User: The target is a response regulator transcription factor from Actinomycetota, possibly just one domain: MERAIRVLLVEDNDVYRLSLEFLLDRYDGLEVVGSVAMGSAAATACSELEADVVVIDYRLPDMDGSEVAAELRERCLEASVVFLSASAGRDETAAARAAGVALVRKDEGVEVLVGAVRAAMEG

The starting design is a 63-residue minibinder: SKPLTKKQLEEVLQLFREIIDEAGLSEELWQEVERRMEENAGSPERLMEVIRELKRKEFGIDQ

In silico complex, binder last:
């Protein structure tokens, strides 16, 4: 409403990560405050940048999204999480449900992701 | 560092299709974006340069 939602992106594909930053910058009320390529960097970045929402690619080279979310729960207490997934397989969907985290498919369009980010703030 | 897989390239192209549609930009620009992305698919560094150029040229982001 008054203050932009501070978004941290966790995505290992540099080209996709840059493209998503560009796209999200077009949406009022959102600000991408940083991005990291590795799950292991997410909690430190979240805390230092004071992120409100962390958008996590579920499949990362070093961790999966559930592992990142667990670390964030310990080290970045104020942030909410949204999972982003190319496949949204049954295991990924079950993990999101178990963690109480929204899962958005990469092929659903950016409006679905933006909606999930905004909804995470309403919690 | 690693070249994009075909699926990864398609995901990036989808994002740019959405940007072009949302901004009301031309189909000619979309075809140019698609061509440049496919030509540079083997070099993530070149793809990122293409993206940054498009941001500056089409959207006025010169920072």
């Amino acid at each position: 409403m008054e203050r932009a939602i501070r978004v941290l992106l966790v995505e290992d594909n540099d080209v996709y990560r840059l493209s998503l930053e560009f796209l999200l910058d077009r949406y009022d009320g959102l600000e991408v405050v940083g991005s990291v390529a590795m799950g292991s960097a997410a909690a430190t970045a979240c805390s230092e940048l004071e992120a409100d929402v962390v958008v996590i690619d579920y499949r990362l080279p070093d961790m999966d999204g559930s592992e990142v979310a667990a670390e964030l729960r310990e080290r970045c207490l104020e942030a909410s999480v949204v999972f982003l997934s190319a496949s949204a397989g049954r295991d990924e969907t079950a993990a999101a449900r178990a963690a109480g985290v929204a899962l958005v498919r990469k092929d659903e369009g950016v409006e679905v992701l933006v909606g999930a980010v905004r909804a995470a703030m309403e919690g | 560092s690693k070249p994009l897989t075909k699926k990864q390239l398609e995901e990036v192209l989808q994002l740019f299709r959405e940007i072009i549609d949302e901004a009301g930009l031309s189909e000619e620009l979309w075809q140019e974006v698609e061509r440049r992305m496919e030509e540079n698919a083997g070099s993530p560094e070149r793809l990122m340069e293409v993206i940054r150029e498009l941001k500056r040229k089409e959207f006025g982001i010169d920072q």

Where do they meet?

Reply: Binder helices 1 and 3 cover a largely hydrophobic target patch formed by V15, Y16, L18, F22 and L23, bordered by charged residues including R26 and K106. All structures and binding changes here are computed, not measured.

User: Binder K2, in the opening loop, has no lasting target contact, while E22 in helix 1 forms a salt bridge with target R26. By your best estimate, does K2P with E22M strengthen, weaken or preserve binding?

Reply: It strengthens it, by this prediction, and the mutant becomes the current lead. P2 makes no steady contact either, while M22 lies against target R26 and Y27. Methionine may suit their nonpolar surfaces, though either edit could be responsible.

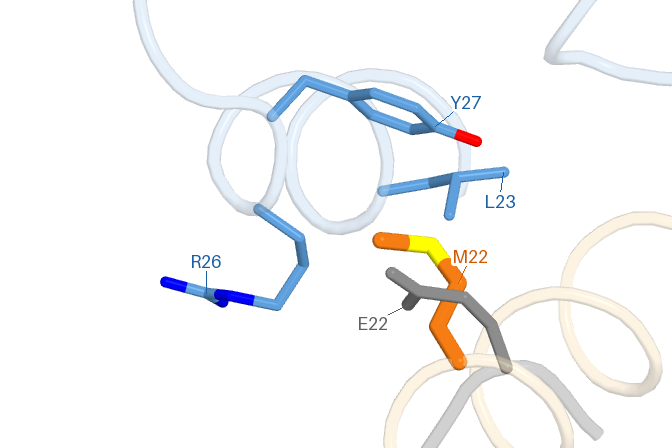
E22M, with the old side chain gray, the new one orange, and target L23, R26 and Y27 blue. Here and below, any dashes link polar atoms that lie close in one sampled model; some don't hold up in repeat predictions, and the text doesn't count them.

User: Binder V12 in helix 1 touches target V15 and Y16, and binder L47 in helix 3 also meets V15. What happens with V12W and L47N?

Reply: Predicted binding gets much weaker, and no reliable pose emerges. Tryptophan may crowd the interface, but this pair alone cannot separate the edits.

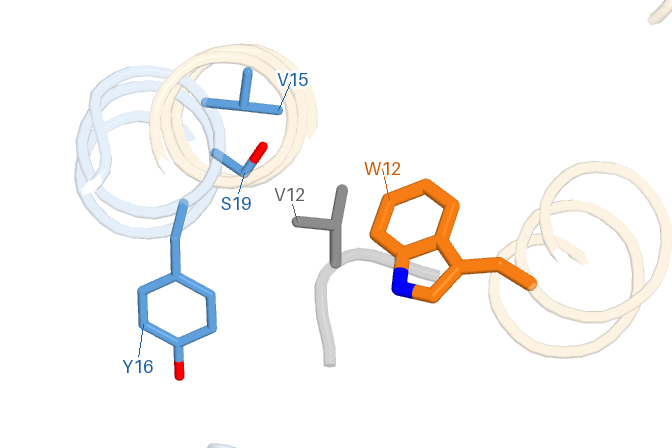
V12W, overlaid on the earlier pose, with target V15, Y16 and S19.

User: Binder K7 in helix 1 grazes target A86. Is binding enhanced by K7E?

Reply: No, it is predicted to be essentially unaltered, so the edit is not kept. Glutamate also just brushes A86, suggesting that charge matters little here.

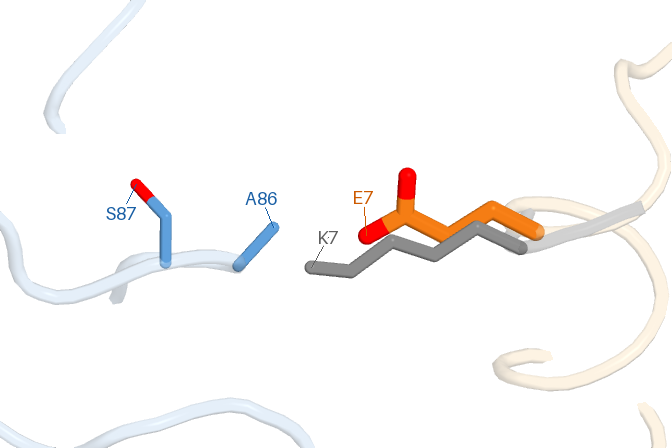
K7E beside target A86 and S87.

User: Binder M22 rests on target R26 and Y27, and binder K55 in helix 3 on target F22. With M22W and K55V, would binding get stronger?

Reply: No, it is expected to weaken sharply, with no dependable placement. Tryptophan may be too bulky, or valine too short to reach F22.

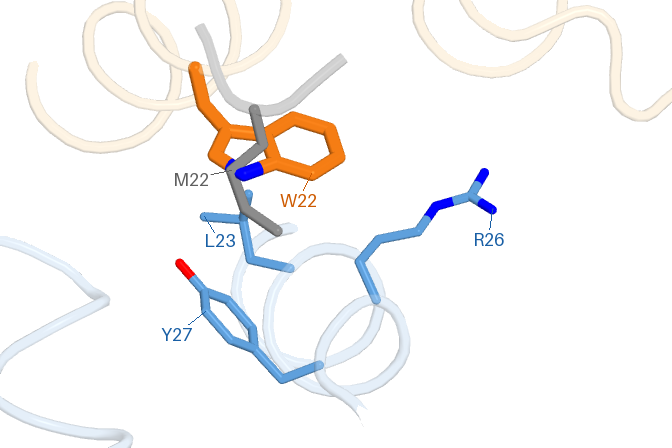
M22W beside target L23, R26 and Y27.

User: Binder L15 in helix 1 nestles among target Y16, S19, L20 and L23. Binder M48 in helix 3 covers target D14, V15 and L18. Does L15Y with M48R sacrifice binding strength?

Reply: Yes, much predicted strength is sacrificed, and the pose is uncertain. Both edits put larger, more polar groups against mostly nonpolar surface, which probably disrupts packing.

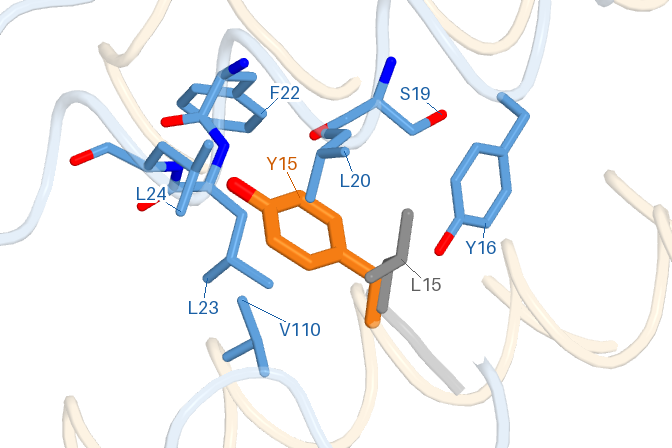
L15Y, overlaid on the earlier pose, with target residues including Y16, S19, L20 and L23.

User: Binder E10 in helix 1 has no stable target contact, and L47 touches target V15. What is your estimate for E10R with L47N?

Reply: Modelled binding strengthens, making this the current lead. R10 finds no steady partner, and N47 still meets V15. Binder S1 gains packing and a hydrogen bond to the backbone of target D14, while binder E18 leaves target G109. Neither edit can take sole credit, but tolerance of N47 points to V12W as the earlier problem.

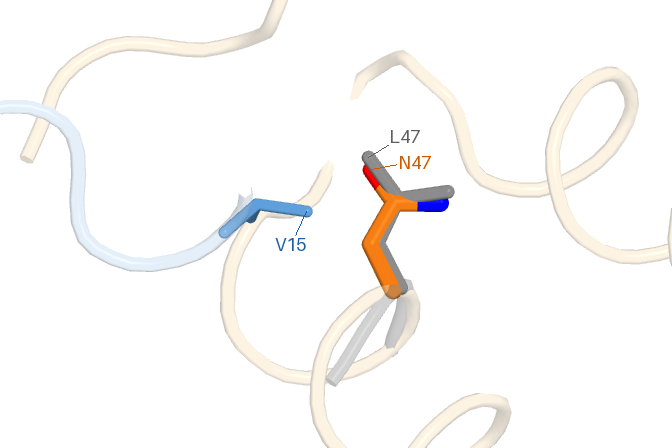
L47N beside target V15.

User: Binder E11 in helix 1 lies against target Y16 and K106. What happens if we go with E11Y?

Reply: Predicted binding improves, and this mutant becomes the current lead. Y11 keeps those neighbours and adds target A86 and D107, probably because its broad ring spans more surface. Binder P2 gains a backbone hydrogen bond to target N13, while binder V12 loses target V15.

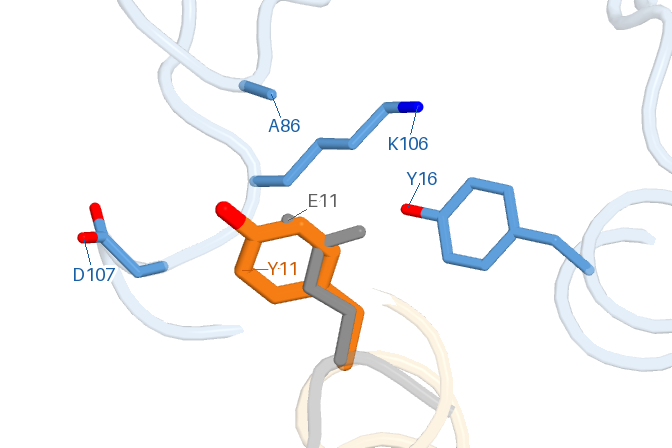
E11Y among target Y16, A86, K106 and D107.

User: Is binding enhanced by L15H, which replaces the leucine among target Y16, S19, L20 and L23?

Reply: No, it is greatly diminished in the prediction, which settles on no clear pose. A polar ring seems a poor match for this greasy pocket.

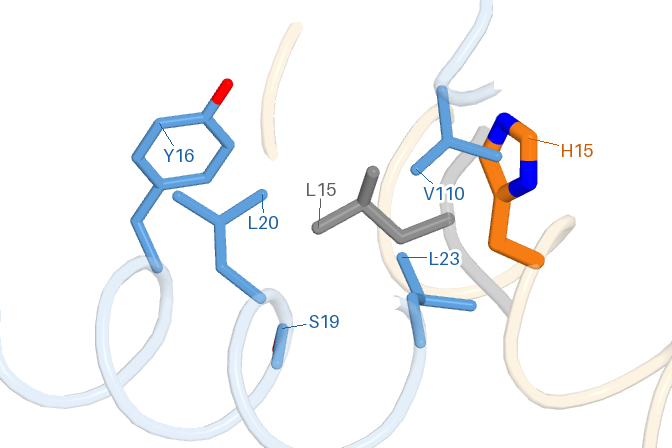
L15H among target Y16, S19, L20, L23 and V110.

User: Binder P2 hydrogen-bonds through its backbone to target N13, and binder I51 in helix 3 touches target L18. Would P2N with I51M make binding stronger?

Reply: No, computed binding weakens greatly. M51 adds target S19 and F22, but N2 only skims N13. Binder S1 also loses its bond to the backbone of target D14, and binder L4 and F16 lose target V15 and S19, respectively. Removing proline may loosen the loop, or methionine may shift the helices.

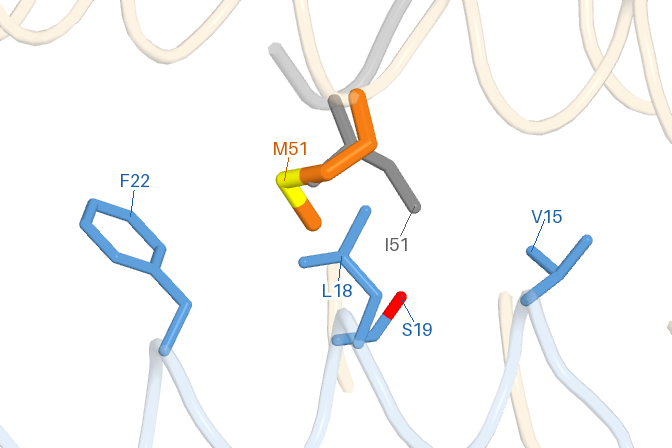
I51M beside target V15, L18, S19 and F22.

User: Binder L15 fills its pocket by target Y16 and L23, while binder R52 in helix 3 brushes target L18. Does L15S with R52I sacrifice strength?

Reply: Yes, the predicted loss is large, with no trustworthy pose. Serine likely leaves the pocket underfilled, though R52I may contribute.

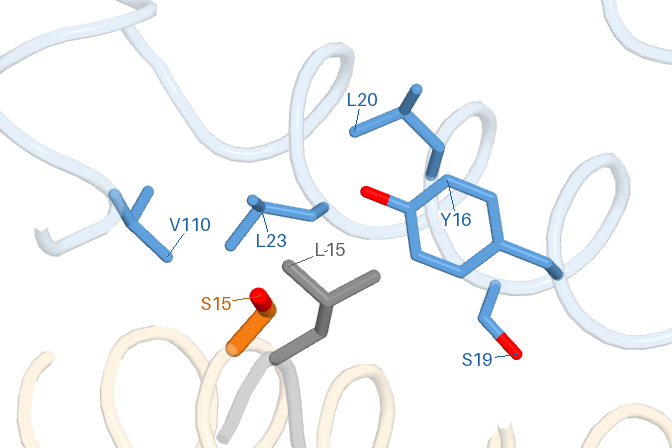
L15S, overlaid on the earlier pose, with target Y16, S19, L20, L23 and V110.

User: Binder Q8 in helix 1 grazes target N13, and binder Y11 spans target Y16, A86, K106 and D107. Does Q8E with Y11H strengthen, weaken or preserve binding?

Reply: It weakens it, by this prediction. E8 still grazes N13, but H11 loses Y16 and A86. The smaller ring may lack the reach, although its effect is not isolated.

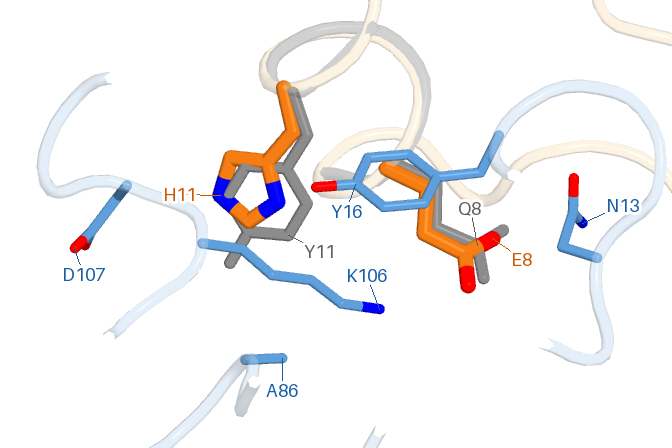
Y11H and Q8E with target N13, Y16, A86, K106 and D107.

User: What happens with L15Q, where leucine contacts target Y16, S19, L20 and L23?

Reply: Modelled binding gets far weaker, and the binder cannot be placed reliably. Glutamine has enough length, so burying its polar amide is the likely cost.

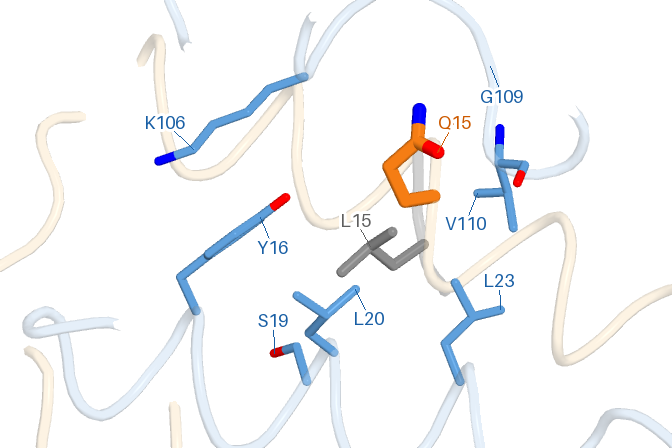
L15Q, overlaid on the earlier pose, with target residues including Y16, S19, L20 and L23.

User: Binder M48 covers target D14, V15 and L18, while binder I61 in the closing loop skims target F22 and R26. Is binding enhanced by M48V with I61W?

Reply: No, predicted binding is much diminished. V48 retains only L18, W61 has no lasting contact, and binder E18 loses a hydrogen bond to target Y27. Valine may be too short, though tryptophan could share the blame.

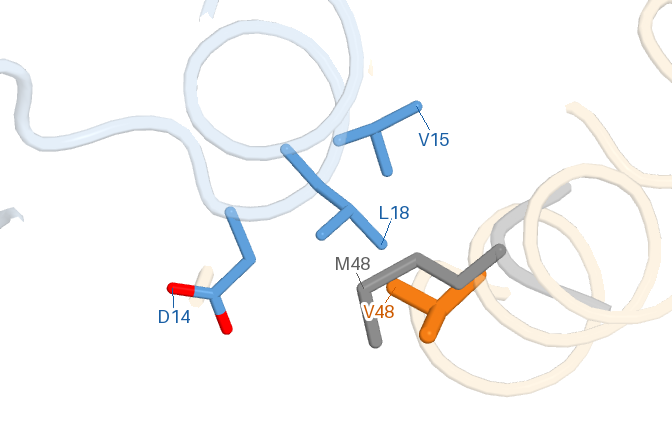
M48V beside target D14, V15 and L18.

User: Binder Y11 sits on target Y16, A86, K106 and D107, and binder K55 on target F22. Would Y11Q with K55A bind more strongly?

Reply: No, it is expected to bind far more weakly, and its pose is unresolved. Losing both the ring and lysine's long hydrocarbon stem plausibly strips packing from both helices.

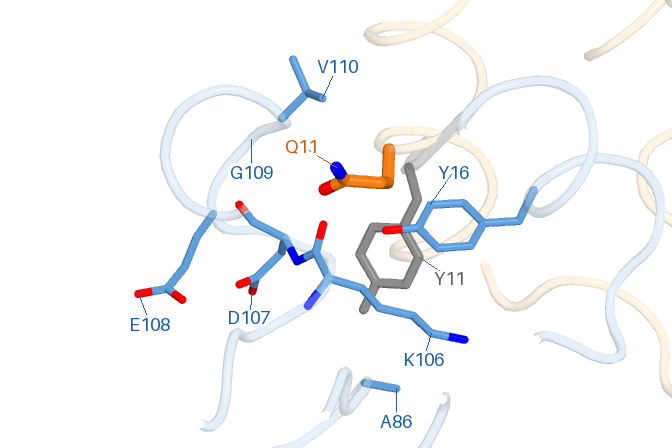
Y11Q with target residues including Y16, A86, K106 and D107.

User: Binder I19 in helix 1 meets target F22, L23 and R26. Does I19V sacrifice strength when paired with Y11D, at that same tyrosine site?

Reply: Yes, a great deal, by prediction. D11 loses target A86 and scarcely reaches its other neighbours, V19 loses R26, and binder P2 loses its bond to target N13. Both shorter side chains probably leave gaps.

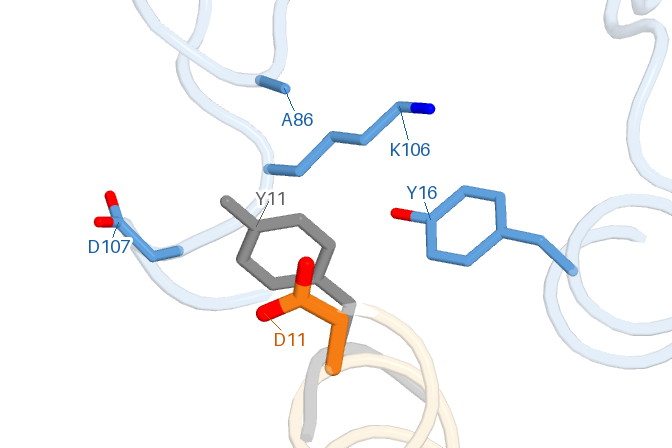
Y11D among target Y16, A86, K106 and D107.

User: Binder L4 in the opening loop rests on target V15. What is your best estimate for L4F?

Reply: Computed binding weakens greatly. F4 keeps V15 and adds target N13, and some contacts form elsewhere. However, binder P2 loses its bond to N13, and binder F16 and L54 leave target F22. The larger ring may tilt the binder.

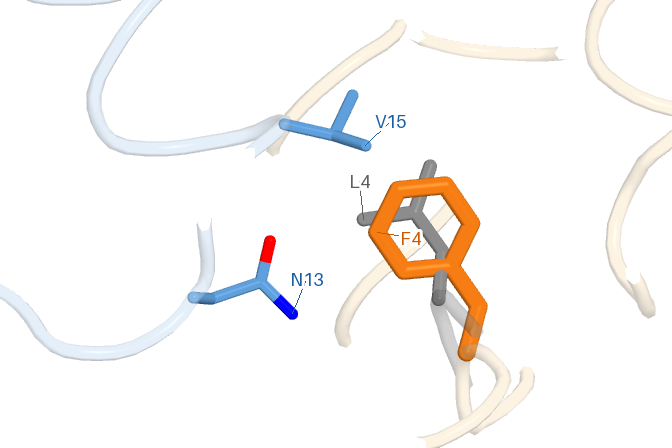
L4F beside target N13 and V15.

User: Binder Y11 contacts target Y16, A86, K106 and D107, and binder M48 contacts target D14, V15 and L18. What happens with Y11L and M48F?

Reply: Predicted binding gets much weaker. L11 loses A86, F48 keeps methionine's partners, and the opening loop's hydrogen bonds rearrange. These changes do not clearly explain so large a drop.

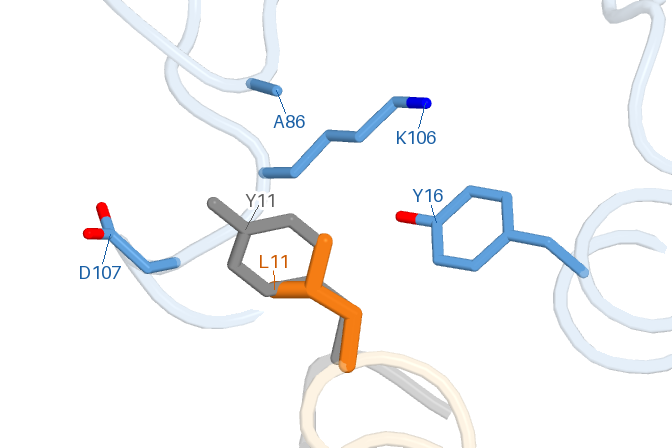
Y11L among target Y16, A86, K106 and D107.

User: Which design comes out best overall?

Reply: The one carrying K2P, E10R, E11Y, E22M and L47N. It has a confidently modelled interface and is predicted to bind far better than the start: SPPLTKKQLRYVLQLFREIIDMAGLSEELWQEVERRMEENAGSPERNMEVIRELKRKEFGIDQ

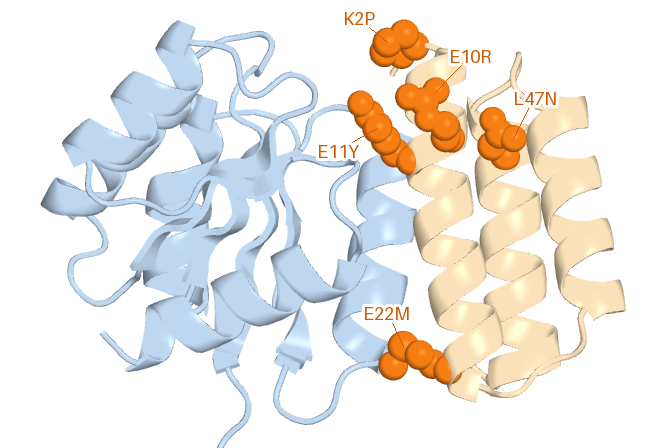
The final complex, with the target pale blue, the binder pale orange, and side chains differing from the start as orange spheres.

User: What does this target want from a binder?

Reply: The predictions favor leucine at binder position 15, among target Y16, S19, L20 and L23, and tyrosine at binder position 11, reaching from target Y16 to A86, K106 and D107. They also prefer binder L4 to phenylalanine against target V15. Single edits support all three.

Paired edits suggest, less firmly, keeping binder V12 compact, I19 and I51 as isoleucines, and M22, M48 and K55 long and flexible for packing. Binder P2 may help hold the opening loop beside target N13 and D14. Binder F16, L54 and F59 cover target F22 but are untested.

The predictions disfavor polar residues at binder position 15, smaller side chains at 11 and, probably, extra bulk at 12 or 22. A side chain that gains contacts can still lower predicted binding if the surrounding interface loses its fit.